Researcher: The target is the CRISPR-associated endoribonuclease Cas2 from Thermodesulfobacteriota: MSELWVITYDISNDKARREVADCLKNYGQRVQYSIFECHISRTELTRLRSEIVSRIEKDDSVRYYFVCKWCEQKIGRQGRGKLTADPDFFRL

The starting binder is a nanobody, numbered sequentially along its chain: QVQLVESGGGLVQAGGSLRLSCAASGFTFPIEAERWYRQAPGKEREWVAAIAVRYGFTYYADSVKGRFTISRDNAKNTVYLQMNSLKPEDTAVYYCNVFVSIGVDRYDSYWGQGTQVTVSA

This is the structural model for those sequences.
Amino acid sequence: MSELWVITYDISNDKARREVADCLKNYGQRVQYSIFECHISRTELTRLRSEIVSRIEKDDSVRYYFVCKWCEQKIGRQGRGKLTADPDFFRL
Amino acid sequence: QVQLVESGGGLVQAGGSLRLSCAASGFTFPIEAERWYRQAPGKEREWVAAIAVRYGFTYYADSVKGRFTISRDNAKNTVYLQMNSLKPEDTAVYYCNVFVSIGVDRYDSYWGQGTQVTVSA
Repeated sequence: MSELWVITYDISNDKARREVADCLKNYGQRVQYSIFECHISRTELTRLRSEIVSRIEKDDSVRYYFVCKWCEQKIGRQGRGKLTADPDFFRL
Repeated sequence: QVQLVESGGGLVQAGGSLRLSCAASGFTFPIEAERWYRQAPGKEREWVAAIAVRYGFTYYADSVKGRFTISRDNAKNTVYLQMNSLKPEDTAVYYCNVFVSIGVDRYDSYWGQGTQVTVSA
């Protein structure tokens, strides 16, 4: 079962940051500089977390936000991006 | 007192093999990953290989894929780096790194003293 995960990171080393971003591209879509949206299963999340932990350092941070199916339709956004099918999406 | 003891470095001809070992002791926190890095003179330390301990997934830098193998002996609490088909550009000090969880989303990192690998043409 695939679910939405919003994954954000703050990684100081340029090479490590690039490698983590490249890893995340295999699982989802970059939506901001250090933010990815990934529709993945729990098995895929486990693999992703394992790969990320293999590359980061102690002062780096990565956050994994679960977004339930019902909540996903309520994500608001502004600025450049695709329009959603639900006009209420832009109500913040 | 956390200890990481690397061994297995040395001088080897191009095309040869070495196996590096890193024996870990004194850890009270769960180990998340064990890694190898290397540093050539005048260059920044670079990541080489990692094993994510929970499921045993292994990861390699592109420059060593197919030639190096990382593995772990849980009974001895020791990680190995088998280095085959060595090239002069693999010459570096190789460092063992242990990455531990010290809390929810909190980590710490421990380094060995390094072991020299020299590959002659």

Modeller: All structures and binding effects here are predicted from computer models of the interface, not measured.

Researcher: What is the verdict on D105G: tighter, looser or the same binding?

Modeller: About the same, by prediction, so the parent sequence stays. Asp105 in the binder's CDR3 only grazes target Arg49, and glycine merely brushes target Asp60 and Ser61. The aspartate apparently contributes little.

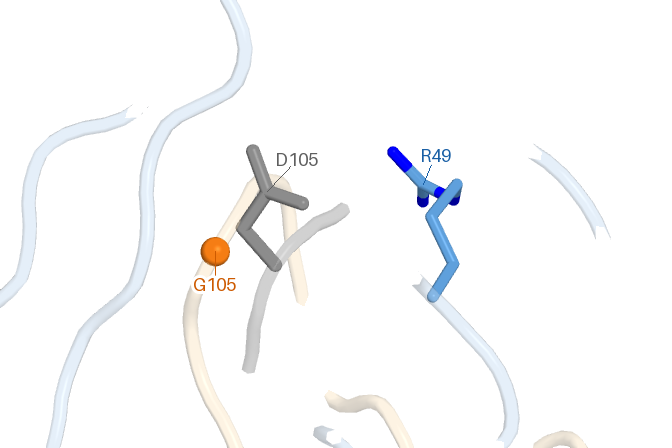
D105G beside target Arg49, with the old side chain gray, the new one orange and target residues blue. Each close-up shows one of several predicted models, with close polar atoms joined by dashes; the text goes by what most predictions agree on, which may be fewer bonds.

Researcher: Summarise the binding consequence of F99M.

Modeller: Greatly reduced binding is predicted. Phe99 in CDR3 lies against target Val53, Ile56, Glu57 and Lys58, where a helix runs into a loop. The variant cannot be placed reliably on the target, but I infer that flexible methionine is a poor replacement for a broad, rigid ring.

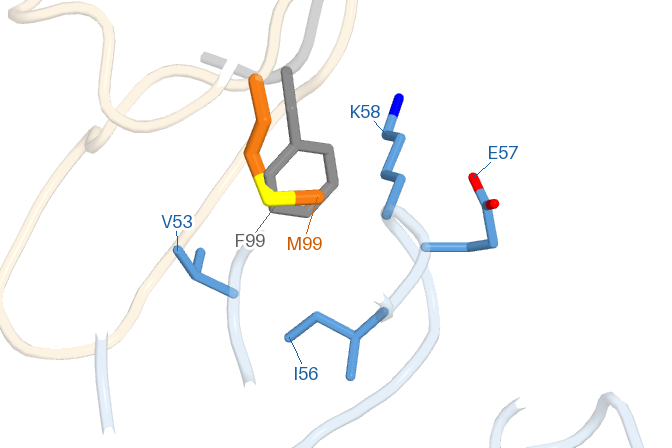
F99M with target Val53, Ile56, Glu57 and Lys58.

Researcher: Would you expect Y55S with F99H to destabilise the complex?

Modeller: Yes, severely, and no dependable binding geometry is predicted. Serine removes the CDR2 ring resting on target Thr46, while histidine makes the ring at binder position 99 smaller and more polar. Either or both could be responsible.

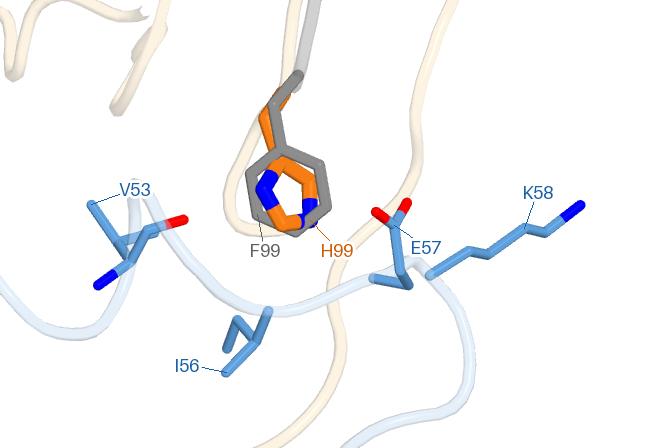
F99H with target Val53, Ile56, Glu57 and Lys58.

Researcher: If F57P and Y59W go in together, is the complex more or less stable?

Modeller: Far less stable in the prediction. In CDR2, Phe57 covers target Arg47 and Ser50, while Tyr59 meets target Ser50, Glu51 and Ser54 and hydrogen-bonds to the Glu51 backbone. Proline may distort the binder and tryptophan may crowd the helix, but the new contacts are uncertain and the effects are not separated.

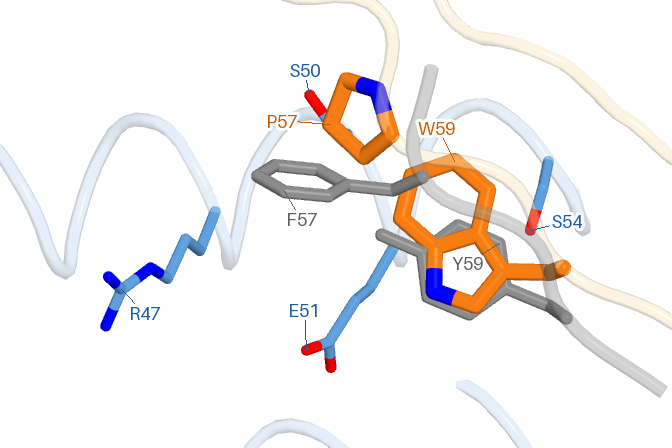
F57P and Y59W with target Arg47, Ser50, Glu51 and Ser54.

Researcher: Is binding tighter, looser or the same with Y107I?

Modeller: Much looser, as modelled, with no clear docking arrangement. Tyr107 in CDR3 leans on target Ile56. Isoleucine is hydrophobic, but its shorter, branched side chain may fail to reach or may alter the loop's shape.

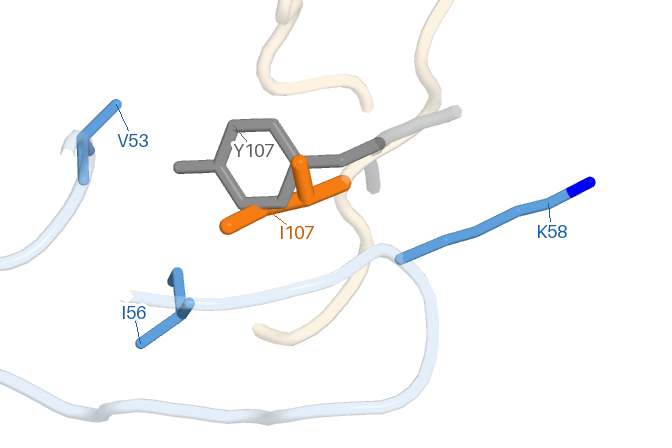
Y107I with target Val53, Ile56 and Lys58.

Researcher: What does S109R do to binding?

Modeller: It sharply reduces predicted binding. Ser109 in CDR3 sits at the fringe of target Glu57 and Lys58. Arginine might be too bulky there or be repelled by the lysine, though there is no trustworthy placement to check this against.

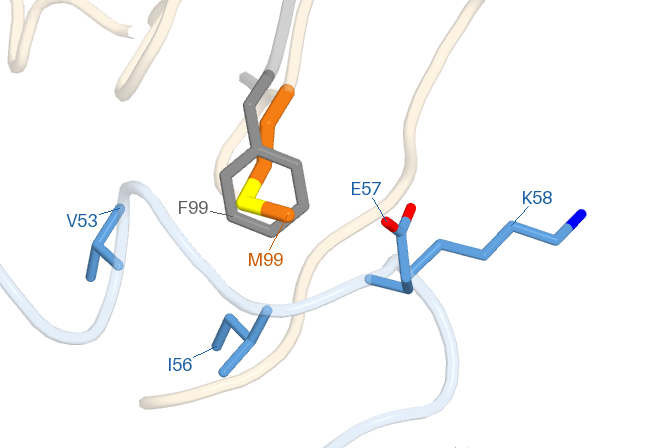
S109R with target Glu57 and Lys58.

Researcher: Would F57Y with F99M destabilise the complex?

Modeller: Yes, strong destabilisation is expected, and the binder's position becomes uncertain. The pair adds a hydroxyl to the ring over target Arg47 and Ser50 and removes the ring by target Val53 and Ile56. F99M alone already costs heavily, so this says little about tyrosine at binder position 57.

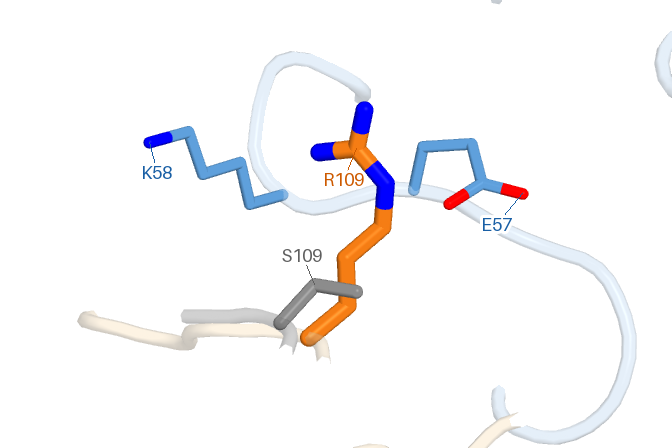
Close-up of S109R and target Glu57 and Lys58.

Researcher: With F57S, is the complex more or less stable?

Modeller: Less stable, by prediction, with no settled binding geometry. Serine is probably too small to replace the ring's contact with target Arg47 and Ser50.

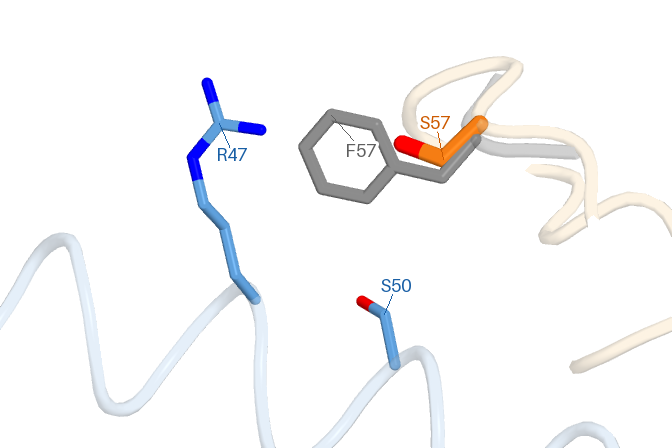
F57S laid onto the parent's pose, with target Arg47 and Ser50.

Researcher: Give a verdict on R54E with F99R.

Modeller: Far looser predicted binding, without a reliable placement. The binder's Arg54, in CDR2, has no persistent target contact, although reversing its charge could still matter. F99R puts a positive charge where the ring meets target Val53, Ile56 and Lys58. That is a plausible cause, but it is not isolated here.

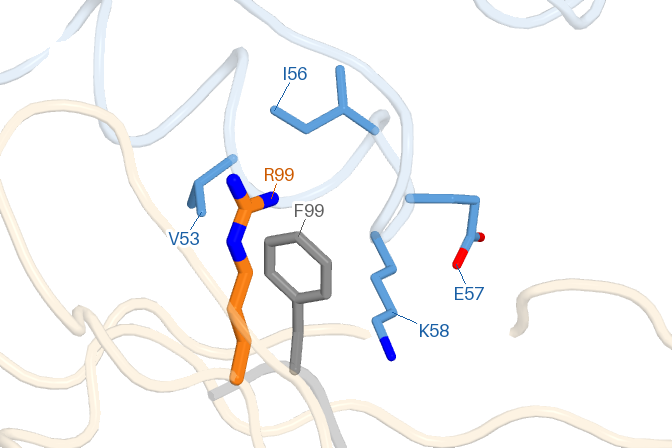
F99R with target Val53, Ile56, Glu57 and Lys58.

Researcher: Summarise the effect of F99P.

Modeller: Greatly reduced binding is expected, and the new contacts cannot be assigned. Proline removes the aromatic surface facing the end of the target helix and may also bend the base of CDR3.

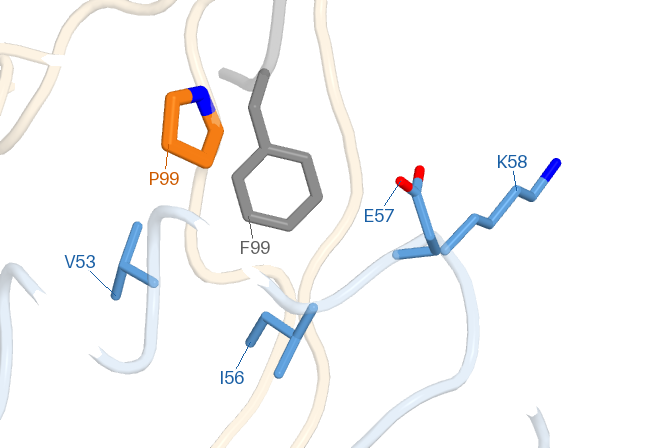
F99P with target Val53, Ile56, Glu57 and Lys58.

Researcher: Would you expect F57P alone to destabilise the complex?

Modeller: Yes, the predicted loss is large even without Y59W, and no convincing arrangement emerges. Like serine, proline gives up the ring over target Arg47 and Ser50. Its backbone constraint may explain the heavier penalty.

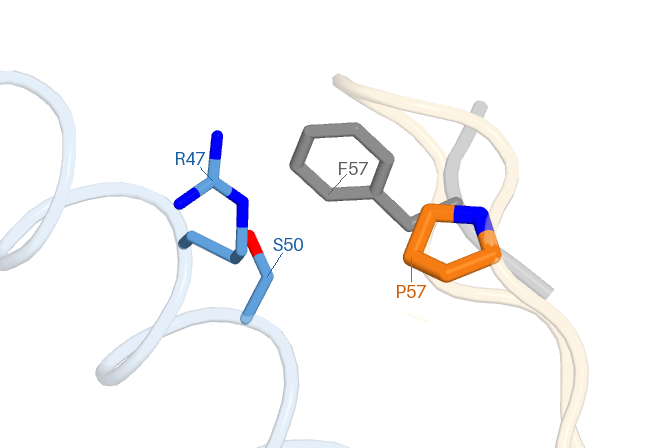
F57P with target Arg47 and Ser50.

Researcher: If A52N and V104P go in, is the complex more or less stable?

Modeller: More stable in the prediction, so both enter the parent sequence. Ala52 in CDR2 rests against target Ser50, and asparagine keeps that contact while hydrogen-bonding to the serine. Neither valine nor proline at CDR3 position 104 makes lasting target contact.

Elsewhere, binder Glu46 gains a salt bridge to target Lys15 and binder Tyr59 gains a hydrogen bond to target Ser50, while binder Tyr107 loses its packing against target Ile56. The new amide may help, but so might a stiffer CDR3, so neither substitution gets sole credit.

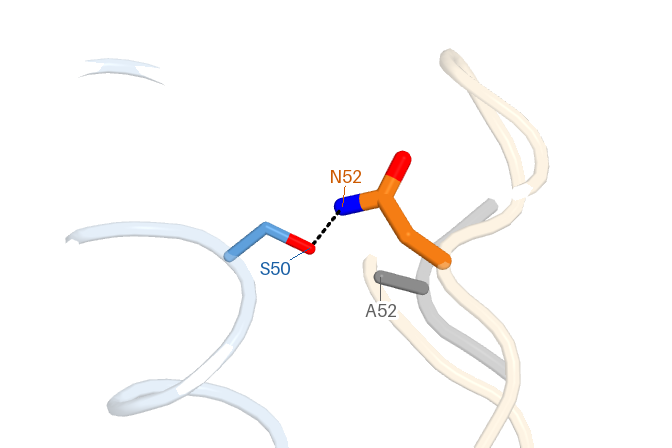
A52N with target Ser50.

Researcher: Tighter, looser or the same with N52F?

Modeller: Much looser than the new parent sequence, as modelled. Phenylalanine still touches target Ser50 but cannot hydrogen-bond to it. Binder Arg35 and Tyr59 also lose their hydrogen bonds to the backbone of target Ser54 and Glu51, respectively, suggesting that the bulky ring displaces its neighbours. Asn52 stays.

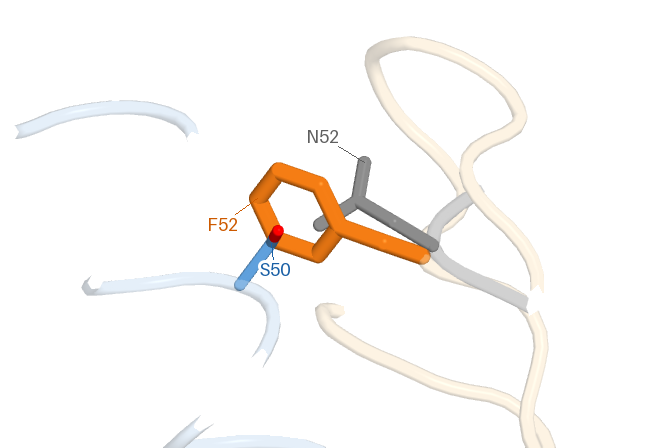
N52F with target Ser50.

Researcher: What is the binding consequence of A33Q?

Modeller: Enhanced binding is predicted, and it joins the parent sequence. Ala33 in CDR1 scarcely reaches target Val53. Glutamine lies against target Val53 and Ser54, hydrogen-bonding to the Ser50 side chain and the backbone of Ser50 and Ser54. Binder Asn52 loses its packing against target Ser50, but filling the gap with a longer polar side chain seems to outweigh that.

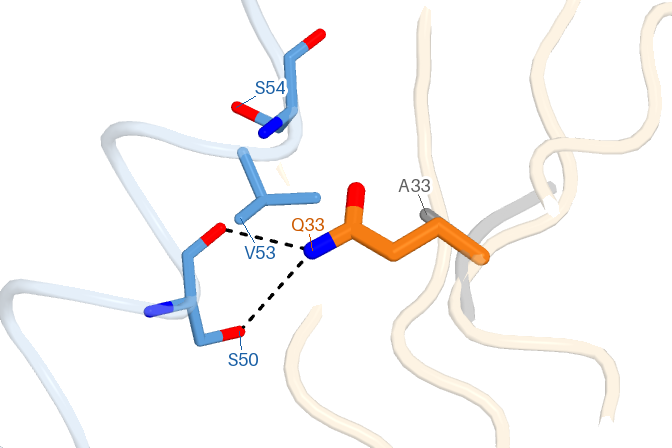
A33Q with target Ser50, Val53 and Ser54.

Researcher: Would F99L destabilise the complex?

Modeller: Yes, the complex is predicted to be less stable, so Phe99 stays. The ring spans target Val53, Ile56, Glu57 and Lys58, whereas leucine only skims Val53. Binder Arg35 also loses its salt bridge to target Glu57. Hydrophobicity alone appears insufficient here.

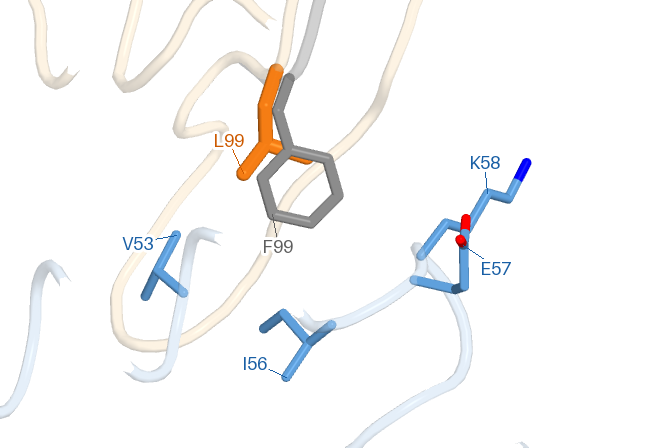
F99L with target Val53, Ile56, Glu57 and Lys58.

Researcher: With F57W in the binder, is the complex more or less stable?

Modeller: More stable, by prediction, and the substitution is kept. Tryptophan retains the contacts with target Arg47 and Ser50 and extends to Thr46. The wider ring probably covers the helix better, although binder Tyr59 loses its hydrogen bond to the backbone of target Glu51.

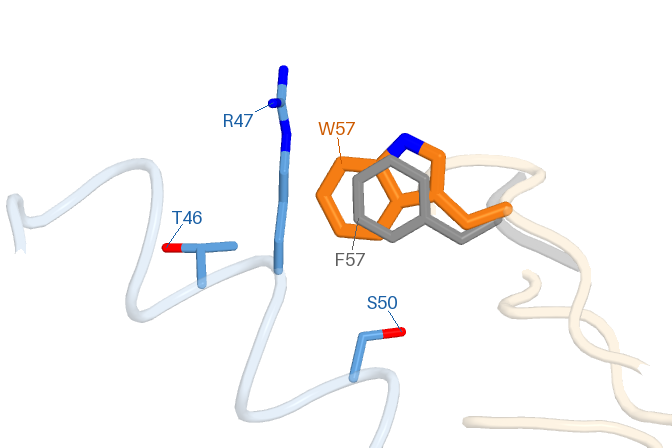
F57W with target Thr46, Arg47 and Ser50.

Researcher: Which design is best overall?

Modeller: The one carrying A33Q, A52N, F57W and V104P. It is predicted to bind far better than the start, with moderate confidence in its interface. Its sequence is: QVQLVESGGGLVQAGGSLRLSCAASGFTFPIEQERWYRQAPGKEREWVAAINVRYGWTYYADSVKGRFTISRDNAKNTVYLQMNSLKPEDTAVYYCNVFVSIGPDRYDSYWGQGTQVTVSA

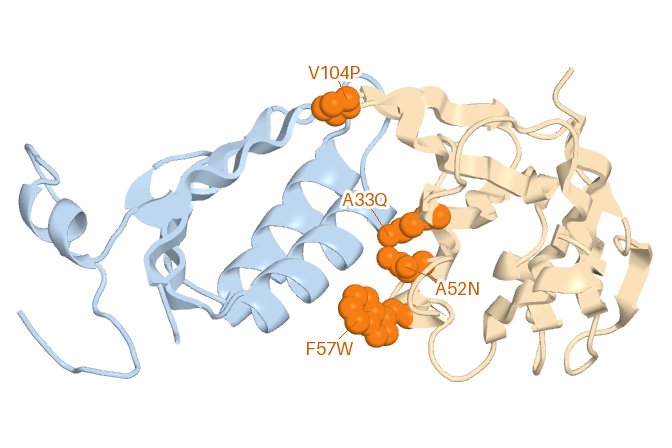
The final complex, with the target pale blue, the binder pale orange and the side chains that differ from the start as orange spheres.

Researcher: What does this target want from a binder?

Modeller: The predictions favor aromatic cover at both ends of the target stretch from Thr46 to Lys58, with hydrogen bonding around its Ser50 and Ser54. On the binder, that means tryptophan at 57, phenylalanine at 99 and glutamine at 33, plus asparagine at 52, whose gain is seen only alongside Pro104.

The best model also keeps binder Tyr55 and Tyr59 against the helix, Arg35 and framework Tyr37 bonded to target Glu57, and framework Trp47 against target Arg55, though no variant isolates their contributions.

The predictions disfavor replacing binder Phe99, even with methionine or leucine, and putting serine or proline at 57, phenylalanine at 52, isoleucine at 107 or arginine at 109.